Researcher: The target is a DUF2642 domain-containing protein from Alkalihalobacillus: MTNRTKSRYASVADPFLLNRLHVSVGKNLIVQTKKDTLRGILVDVQPNLIVLCHYDEMVSVHLNQIIAILPQ

The starting nanobody, numbered sequentially along its chain: QVQLVETGGGLVQPGGSLRLSCTASGFIFSYPFATWYRQAPGKQRELVAVIFTANDRTNYTDSVRGRFTISRDNTKNMVYLQMNSLKPEDTAVYYCNVSPGPSWGQGTQVTVSS

Predicted complex (target, then binder):
């Protein structure tokens, strides 16, 4: 029956990643990168990057640095 | 259907100021945030500023922080971008967006040149 896991976006290997990101605009996400874990509200999705807002910060994250994206 | 019209662009010398306006029309009574983007020729669109509608909190990309101010008037469905201390690298077509929404206007050209 089933191994259920929380919803998780694959990195650049997922052919539906951009579409799943587009439907997540306005939502708070946890983004695991090669260097660290970031969180924030997703405010922009472009073919090669996303932008998160967290408090006073606006941070661009290139898709090639992303290991995983989790909705919060 | 939401329609967006950007105005206020123009030619200005370095160090100058411009105020951009975004008029949104149609049924938009609730949206989580509004944004200004810019796109220079041959470059990727860049998100410049965000204003969240619940608390009017704002965020800016580092290159404009302290020089640009996003604001809105929710009674008139207006979003503004005050741009001070303009630099040549601010030259671009500026677009607003009321998110989440697919609608884009034609943009307004800002040119900063001596």
């Amino acid at each position: 029956m089933t191994n259920r896991t929380k919803s998780r976006y694959a990195s650049v290997a997922d052919p539906f990643l951009l579409n799943r990101l587009h439907v997540s605009v306005g939502k708070n996400l946890i983004v695991q990168t090669k260097k660290d874990t970031l969180r924030g509200i997703l405010v922009d999705v472009q073919p090669n990057l996303i932008v998160l807002c967290h408090y006073d910060e606006m941070v661009s994250v290139h898709l090639n640095q992303i290991i995983a994206i989790l909705p919060q | 259907q939401v329609q967006l019209v950007e105005t206020g662009g123009g030619l200005v010398q370095p160090g100058g100021s411009l105020r951009l306006s975004c008029t949104a029309s149609g049924f938009i009574f609730s949206y989580p945030f509004a944004t200004w983007y810019r796109q220079a020729p041959g470059k990727q669109r860049e998100l410049v500023a965000v204003i969240f509608t619940a608390n009017d909190r704002t965020n800016y990309t580092d290159s404009v922080r302290g020089r640009f101010t996003i604001s809105r008037d929710n009674t008139k469905n207006m979003v503004y971008l005050q741009m001070n201390s303009l630099k040549p690298e601010d030259t671009a077509v500026y677009y607003c967006n009321v998110s989440p929404g697919p609608s884009w206007g034609q943009g307004t050209q800002v040119t900063v040149s001596s």

Modeller: All structures and binding changes here are computed predictions, not measurements.

Researcher: The binder's Phe33, in CDR1, rests against the target's Val25 and Val43. How does Phe33 to Tyr compare with the starting baseline?

Modeller: It is predicted to underperform badly, and the model cannot place it confidently on the target. Tyrosine adds only a hydroxyl, which may be hard to accommodate beside greasy valines.

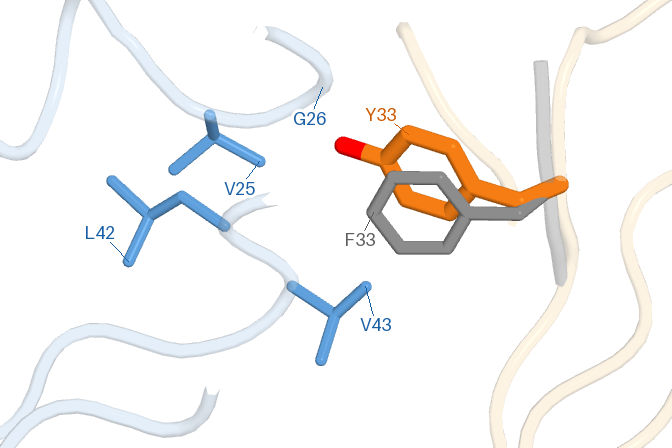
Phe33 to Tyr, with the old side chain gray, the new one orange, and target residues including Val25 and Val43 blue. Only one of the repeated predictions is pictured each time, with dashes for its possible hydrogen bonds; the text goes by what most predictions agree on, which may be fewer bonds.

Researcher: The binder's Phe52, in CDR2, lies on target Ile41, Val43 and Cys53. Does Phe52 to Tyr, together with Phe33 to Val, reduce affinity?

Modeller: Yes, predicted affinity falls sharply, and no reliable complex emerges. Valine shortens one hydrophobic anchor while tyrosine makes another more polar; either could be responsible.

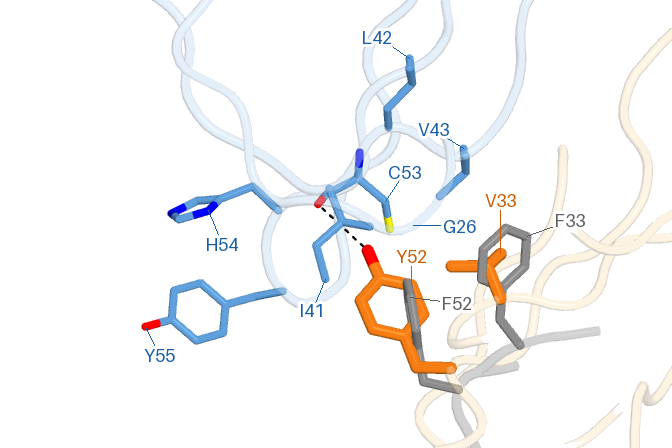
Phe33 to Val and Phe52 to Tyr, near target Ile41, Val43 and Cys53.

Researcher: The binder's Asp56 in CDR2 and Pro100 in CDR3 make no lasting target contact. Is binding worse or better with Asp56 to Asn and Pro100 to Gly?

Modeller: Better, by prediction, so this becomes the baseline. Asn56 stays clear of the target, and Gly100 only grazes target Val25. Removing a negative charge or loosening CDR3 might help, but the contacts explain little.

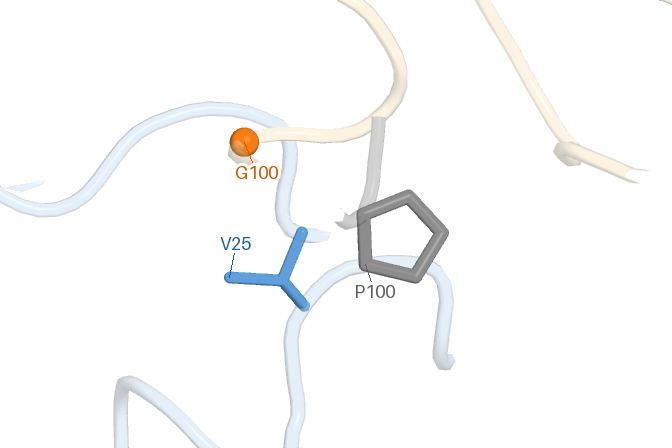
Pro100 to Gly, beside target Val25.

Researcher: In this baseline, Phe33 touches target Val25, Gly26 and Val43. Is Phe33 to Glu deleterious?

Modeller: Yes, severely so in the prediction, with no trustworthy binding arrangement. A carboxylate would probably give up its surrounding water without finding a partner on this nonpolar patch.

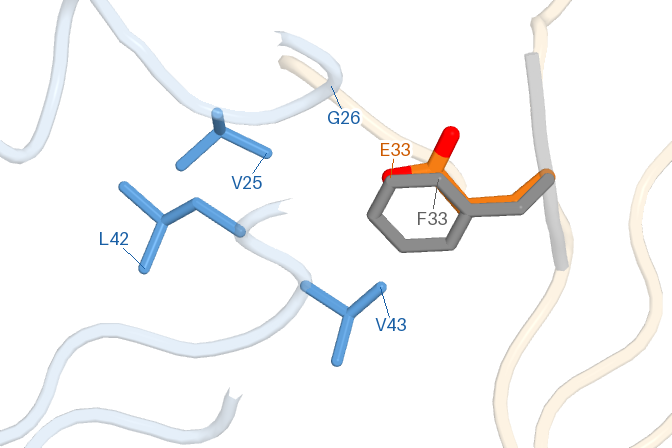
Phe33 to Glu, near target Val25, Gly26 and Val43.

Researcher: The binder's Ala34, in CDR1, has no stable target contact. Is Ala34 to Leu predicted to strengthen or weaken binding?

Modeller: It is predicted to strengthen it, and it is carried forward. Leu34 makes no stable contact either, so the interface offers no explanation. Conceivably it improves the nanobody's own packing and steadies neighbouring Phe33.

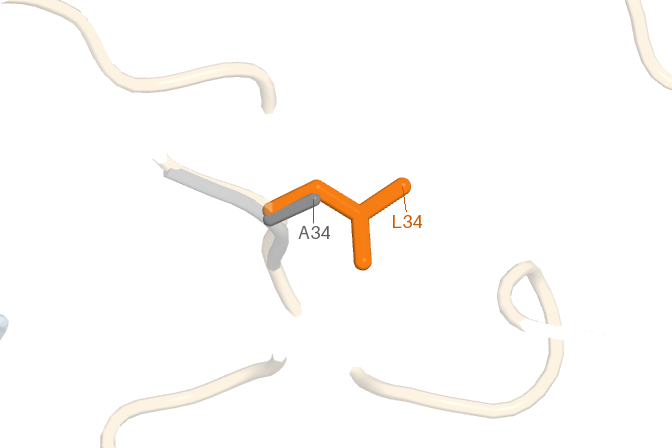
Ala34 to Leu, with no target residue close enough to draw.

Researcher: The binder's Pro32 in CDR1, and Gly100 and Pro102 in CDR3, now lack steady target contacts. How does a variant with Pro32 to Lys, Gly100 to Lys and Pro102 to Leu compare?

Modeller: It probably outperforms the baseline, and replaces it. Lys32 leans on target Gly26 and hydrogen-bonds to its backbone. Lys100 hydrogen-bonds to the backbone of target Val23 and packs against Val25, while Leu102 stays off the target. Lysine plausibly suits this edge because its hydrocarbon stem can cover nonpolar surface while its amine reaches a carbonyl. Still, no substitution can be credited individually.

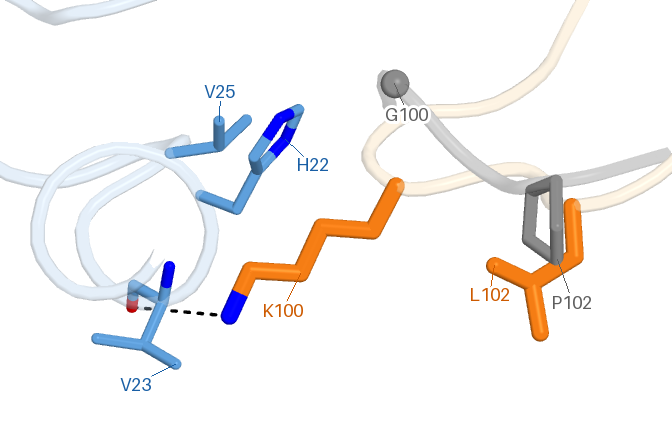
Gly100 to Lys and Pro102 to Leu, with target His22, Val23 and Val25.

Researcher: Lys32 bonds to target Gly26, while the binder's Arg57, in CDR2, now only brushes target Tyr55 and Asp56. Do Lys32 to Leu and Arg57 to Tyr reduce affinity?

Modeller: Yes, computed affinity drops steeply, and the binder's placement becomes uncertain. Leucine's side chain cannot hydrogen-bond, and both substitutions remove positive charge, so there are several possible causes.

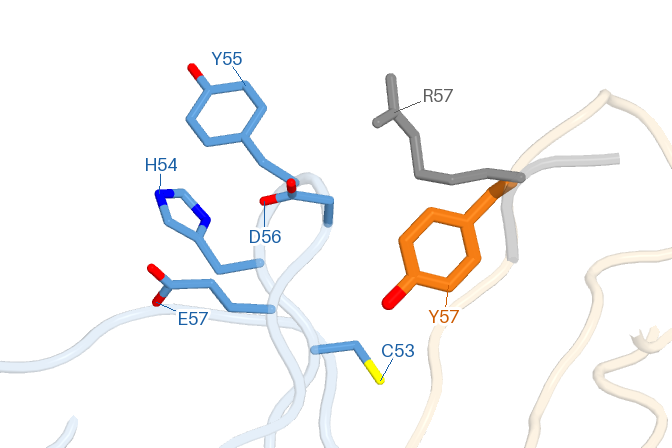
Arg57 to Tyr, near target Tyr55, Asp56 and Glu57.

Researcher: The binder's Val50, in CDR2, sits on target Val43 and Met58. Is binding worse or better with Val50 to Ile, Arg57 to Tyr beside target Tyr55, and Lys100 to Asn beside target Val23?

Modeller: Much worse in the model, which settles on no convincing pose. Isoleucine may crowd the centre, asparagine may be too short to replace lysine, and Arg57's charge is gone again. Their effects cannot be separated.

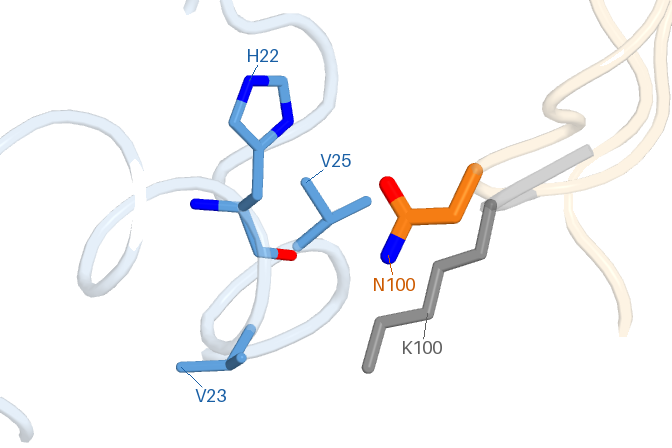
Lys100 to Asn, near target His22, Val23 and Val25.

Researcher: Phe52 covers target Ile41, Val43 and Cys53, with Arg57 at the rim. Is combining Phe52 to Leu with Arg57 to Lys deleterious?

Modeller: Yes, it is expected to be highly deleterious, and no dependable complex forms. These substitutions preserve hydrophobicity and charge respectively, which suggests that shape matters at one or both positions.

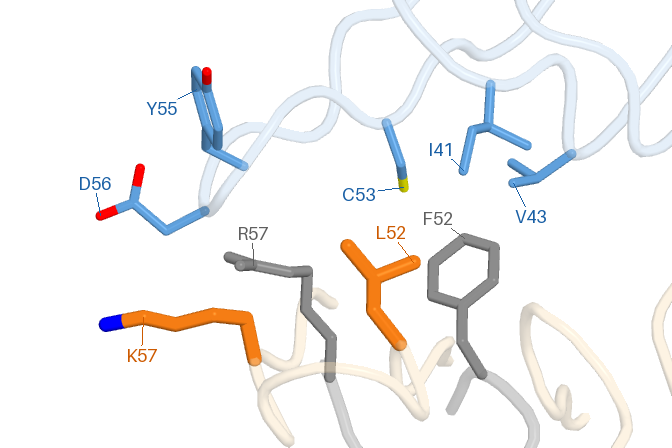
Phe52 to Leu and Arg57 to Lys, near target Ile41, Val43, Cys53, Tyr55 and Asp56.

Researcher: Would Phe33 to Ile, over the target's valines, plus Arg57 to Leu, by target Tyr55 and Asp56, strengthen or weaken binding?

Modeller: The pair is predicted to weaken it greatly, leaving the docking unresolved. Losing the aromatic ring, the positive charge or both could account for that.

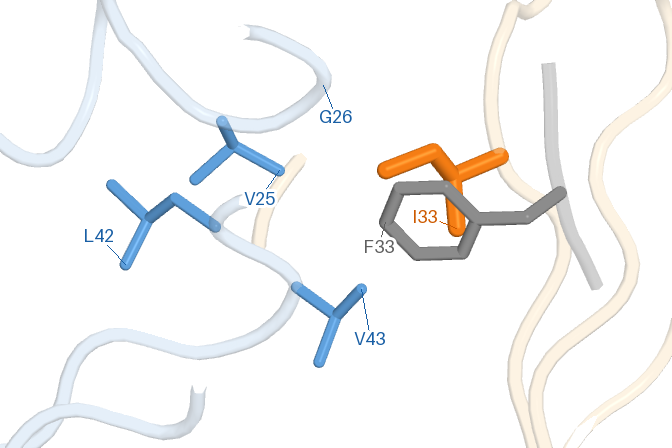
Phe33 to Ile, near target Val25, Gly26 and Val43.

Researcher: How does Phe33 to Lys, at the contact with target Val25 and Val43, compare with the baseline?

Modeller: It probably underperforms by a wide margin, without a credible pose. Both charges have now fared badly here, suggesting that the patch needs nonpolar coverage.

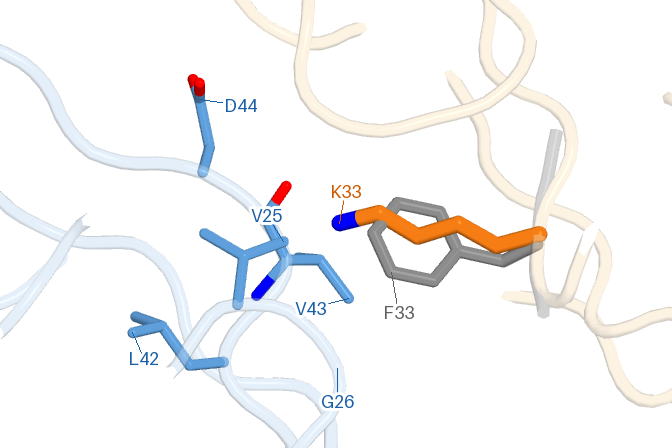
Phe33 to Lys, near target Val25, Val43 and Asp44.

Researcher: The binder's Asn59, in CDR2, touches target Cys53 and Met58 and hydrogen-bonds to the backbone of Tyr55 and Glu57. Does Asn59 to Tyr, with Val50 to Leu over target Val43 and Met58, reduce affinity?

Modeller: Yes, modelled affinity decreases greatly, and the binder shifts. Leu50 keeps valine's partners, but Tyr59 retains only Met58, losing the backbone bonds. Lys32 leaves target Gly26, and Phe33 trades target Val25 for Ile41. The binder's Tyr37 gains a hydrogen bond to the target's Val43 backbone, and Arg57 a salt bridge to target Asp56, apparently without compensating. The added bulk may force this poorer fit.

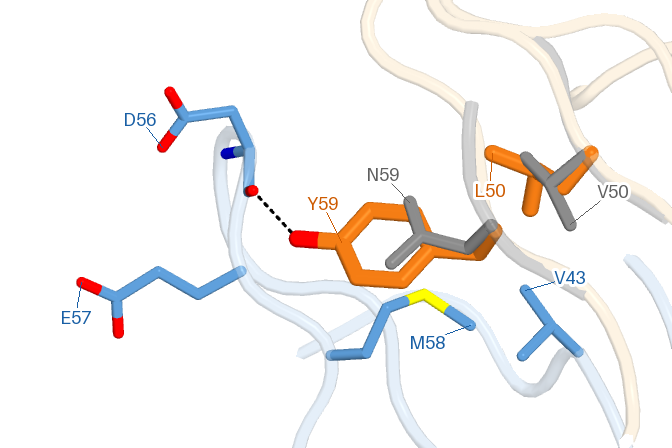
Val50 to Leu and Asn59 to Tyr, with target Val43, Asp56, Glu57 and Met58.

Researcher: Lys32 holds target Gly26, and both phenylalanines meet target Val43. Is binding worse or better with Lys32 to Arg, Phe33 to Leu and Phe52 to His?

Modeller: It is predicted to be far worse, with no well-defined complex. Leucine and the more polar histidine may cover the hydrophobic patch poorly, though arginine's bulkier tip could also contribute.

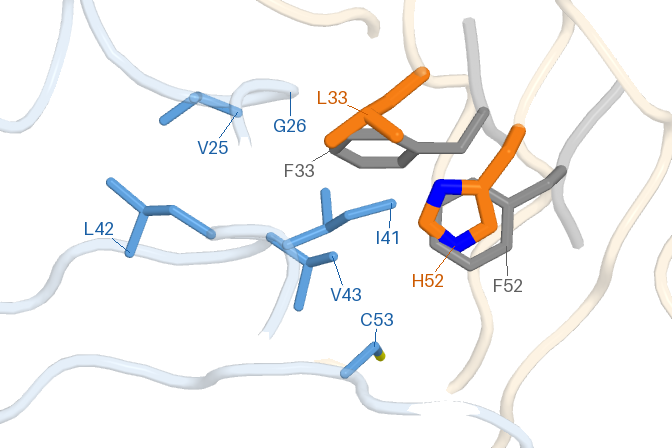
Phe33 to Leu and Phe52 to His, near target Val25, Ile41, Val43 and Cys53.

Researcher: Phe33 and Lys100 share target Val25, and Lys100 also bonds to Val23. Is Phe33 to Val with Lys100 to Tyr deleterious?

Modeller: Yes, the predicted loss is large, and the pose is in doubt. Valine has less reach than phenylalanine, and a rigid tyrosine may miss lysine's backbone bond.

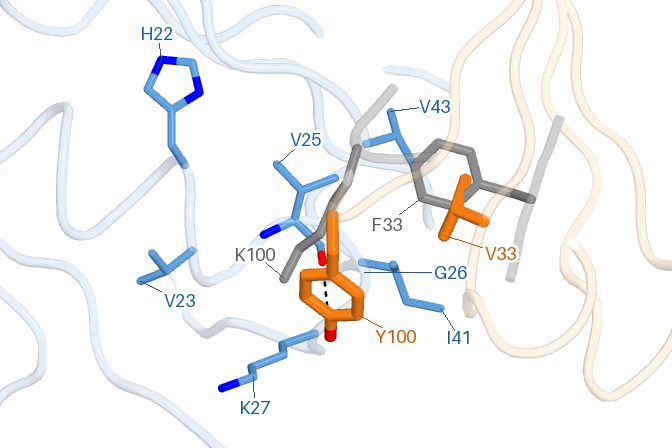
Phe33 to Val and Lys100 to Tyr, near target Val23, Val25 and Val43.

Researcher: Arg57 makes only glancing contact with target Tyr55 and Asp56. Does Arg57 to Asp alone strengthen or weaken binding?

Modeller: It is predicted to weaken it drastically, and the model finds no secure placement. Such light contact hardly explains that. Repulsion from the target's acidic Asp56 and Glu57 is plausible, though it would not apply to the other replacements here, which all came with further substitutions.

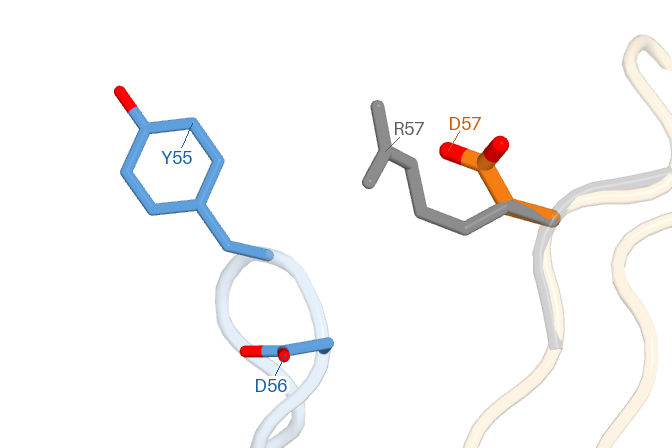
Arg57 to Asp, beside target Tyr55 and Asp56.

Researcher: Phe33 meets the target's valines, while Asn59 and Lys100 bond to its backbone. How do Phe33 to Leu, Asn59 to Asp and Lys100 to Arg compare with the baseline?

Modeller: Together they probably fall far below it, with no reliable structure to inspect. Aspartate lacks asparagine's hydrogen-bond donor and brings negative charge near acidic residues, but the other substitutions may matter as much.

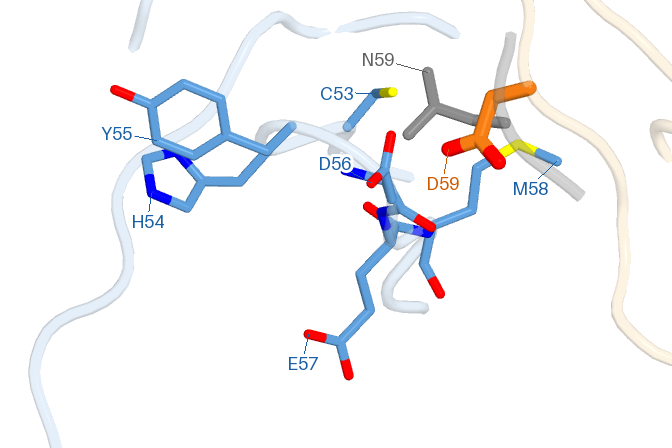
Asn59 to Asp, near target Tyr55, Asp56, Glu57 and Met58.

Researcher: Does Phe33 to Ile on its own, against target Val25 and Val43, reduce affinity?

Modeller: Yes, predicted affinity is much lower. Ile33 touches target Gly26 and Val43 but not Val25. The binder also loses Lys32's hydrogen bond to Gly26, Leu47's packing on Val51 and Val50's on Val43. Hydrophobicity alone seems insufficient: the flat ring may bridge the valines and position the surrounding contacts.

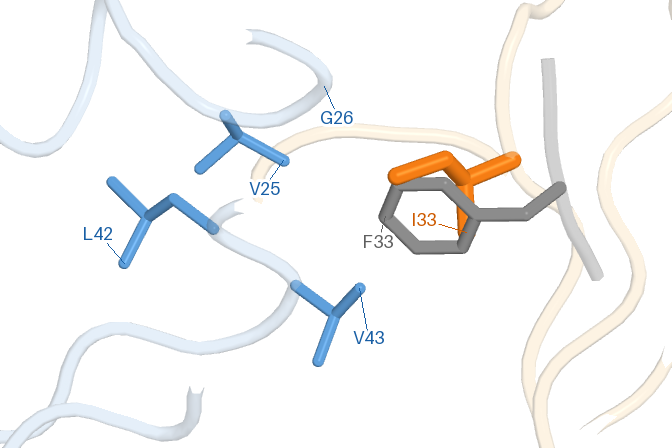
Phe33 to Ile, with target Val25, Gly26 and Val43.

Researcher: Which design is best overall?

Modeller: The one carrying Pro32 to Lys, Ala34 to Leu, Asp56 to Asn, Pro100 to Lys and Pro102 to Leu. Its interface is confidently modelled, and its predicted binding is far better than the start's.

Its sequence is: QVQLVETGGGLVQPGGSLRLSCTASGFIFSYKFLTWYRQAPGKQRELVAVIFTANNRTNYTDSVRGRFTISRDNTKNMVYLQMNSLKPEDTAVYYCNVSKGLSWGQGTQVTVSS

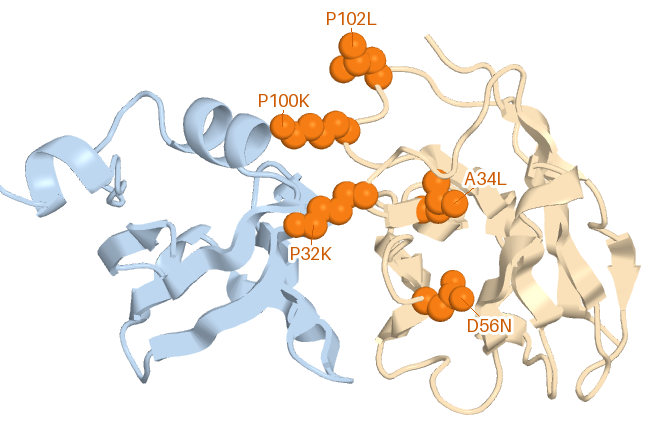
The final complex, with the target pale blue, the binder pale orange and side chains that differ from the start as orange spheres.

Researcher: What does this target want from a binder?

Modeller: The predictions favor close-fitting nonpolar cover around target Val43, supplied by the binder's Phe33, Leu47, Val50 and Phe52. The evidence is strongest for Phe33; positions 50 and 52 changed only in combinations.

Around that centre, they favor side chains that hydrogen-bond to the target's backbone: a compact amide at binder position 59 and long lysines at 32 and 100. The framework contributes too, though it was never varied: Tyr37 bonds to target Asp44, Gln44 to Gln46 and Asn48, Arg45's backbone to Gln46, and Arg65 to the backbone of Asp56.

The predictions argue against charge, a hydroxyl or a smaller aliphatic side chain at binder position 33, against an acid in place of Arg57 and, more tentatively, against extra bulk at 50 and 59. Every predicted gain came from changing residues that had no steady target contact, with the hydrophobic centre left intact.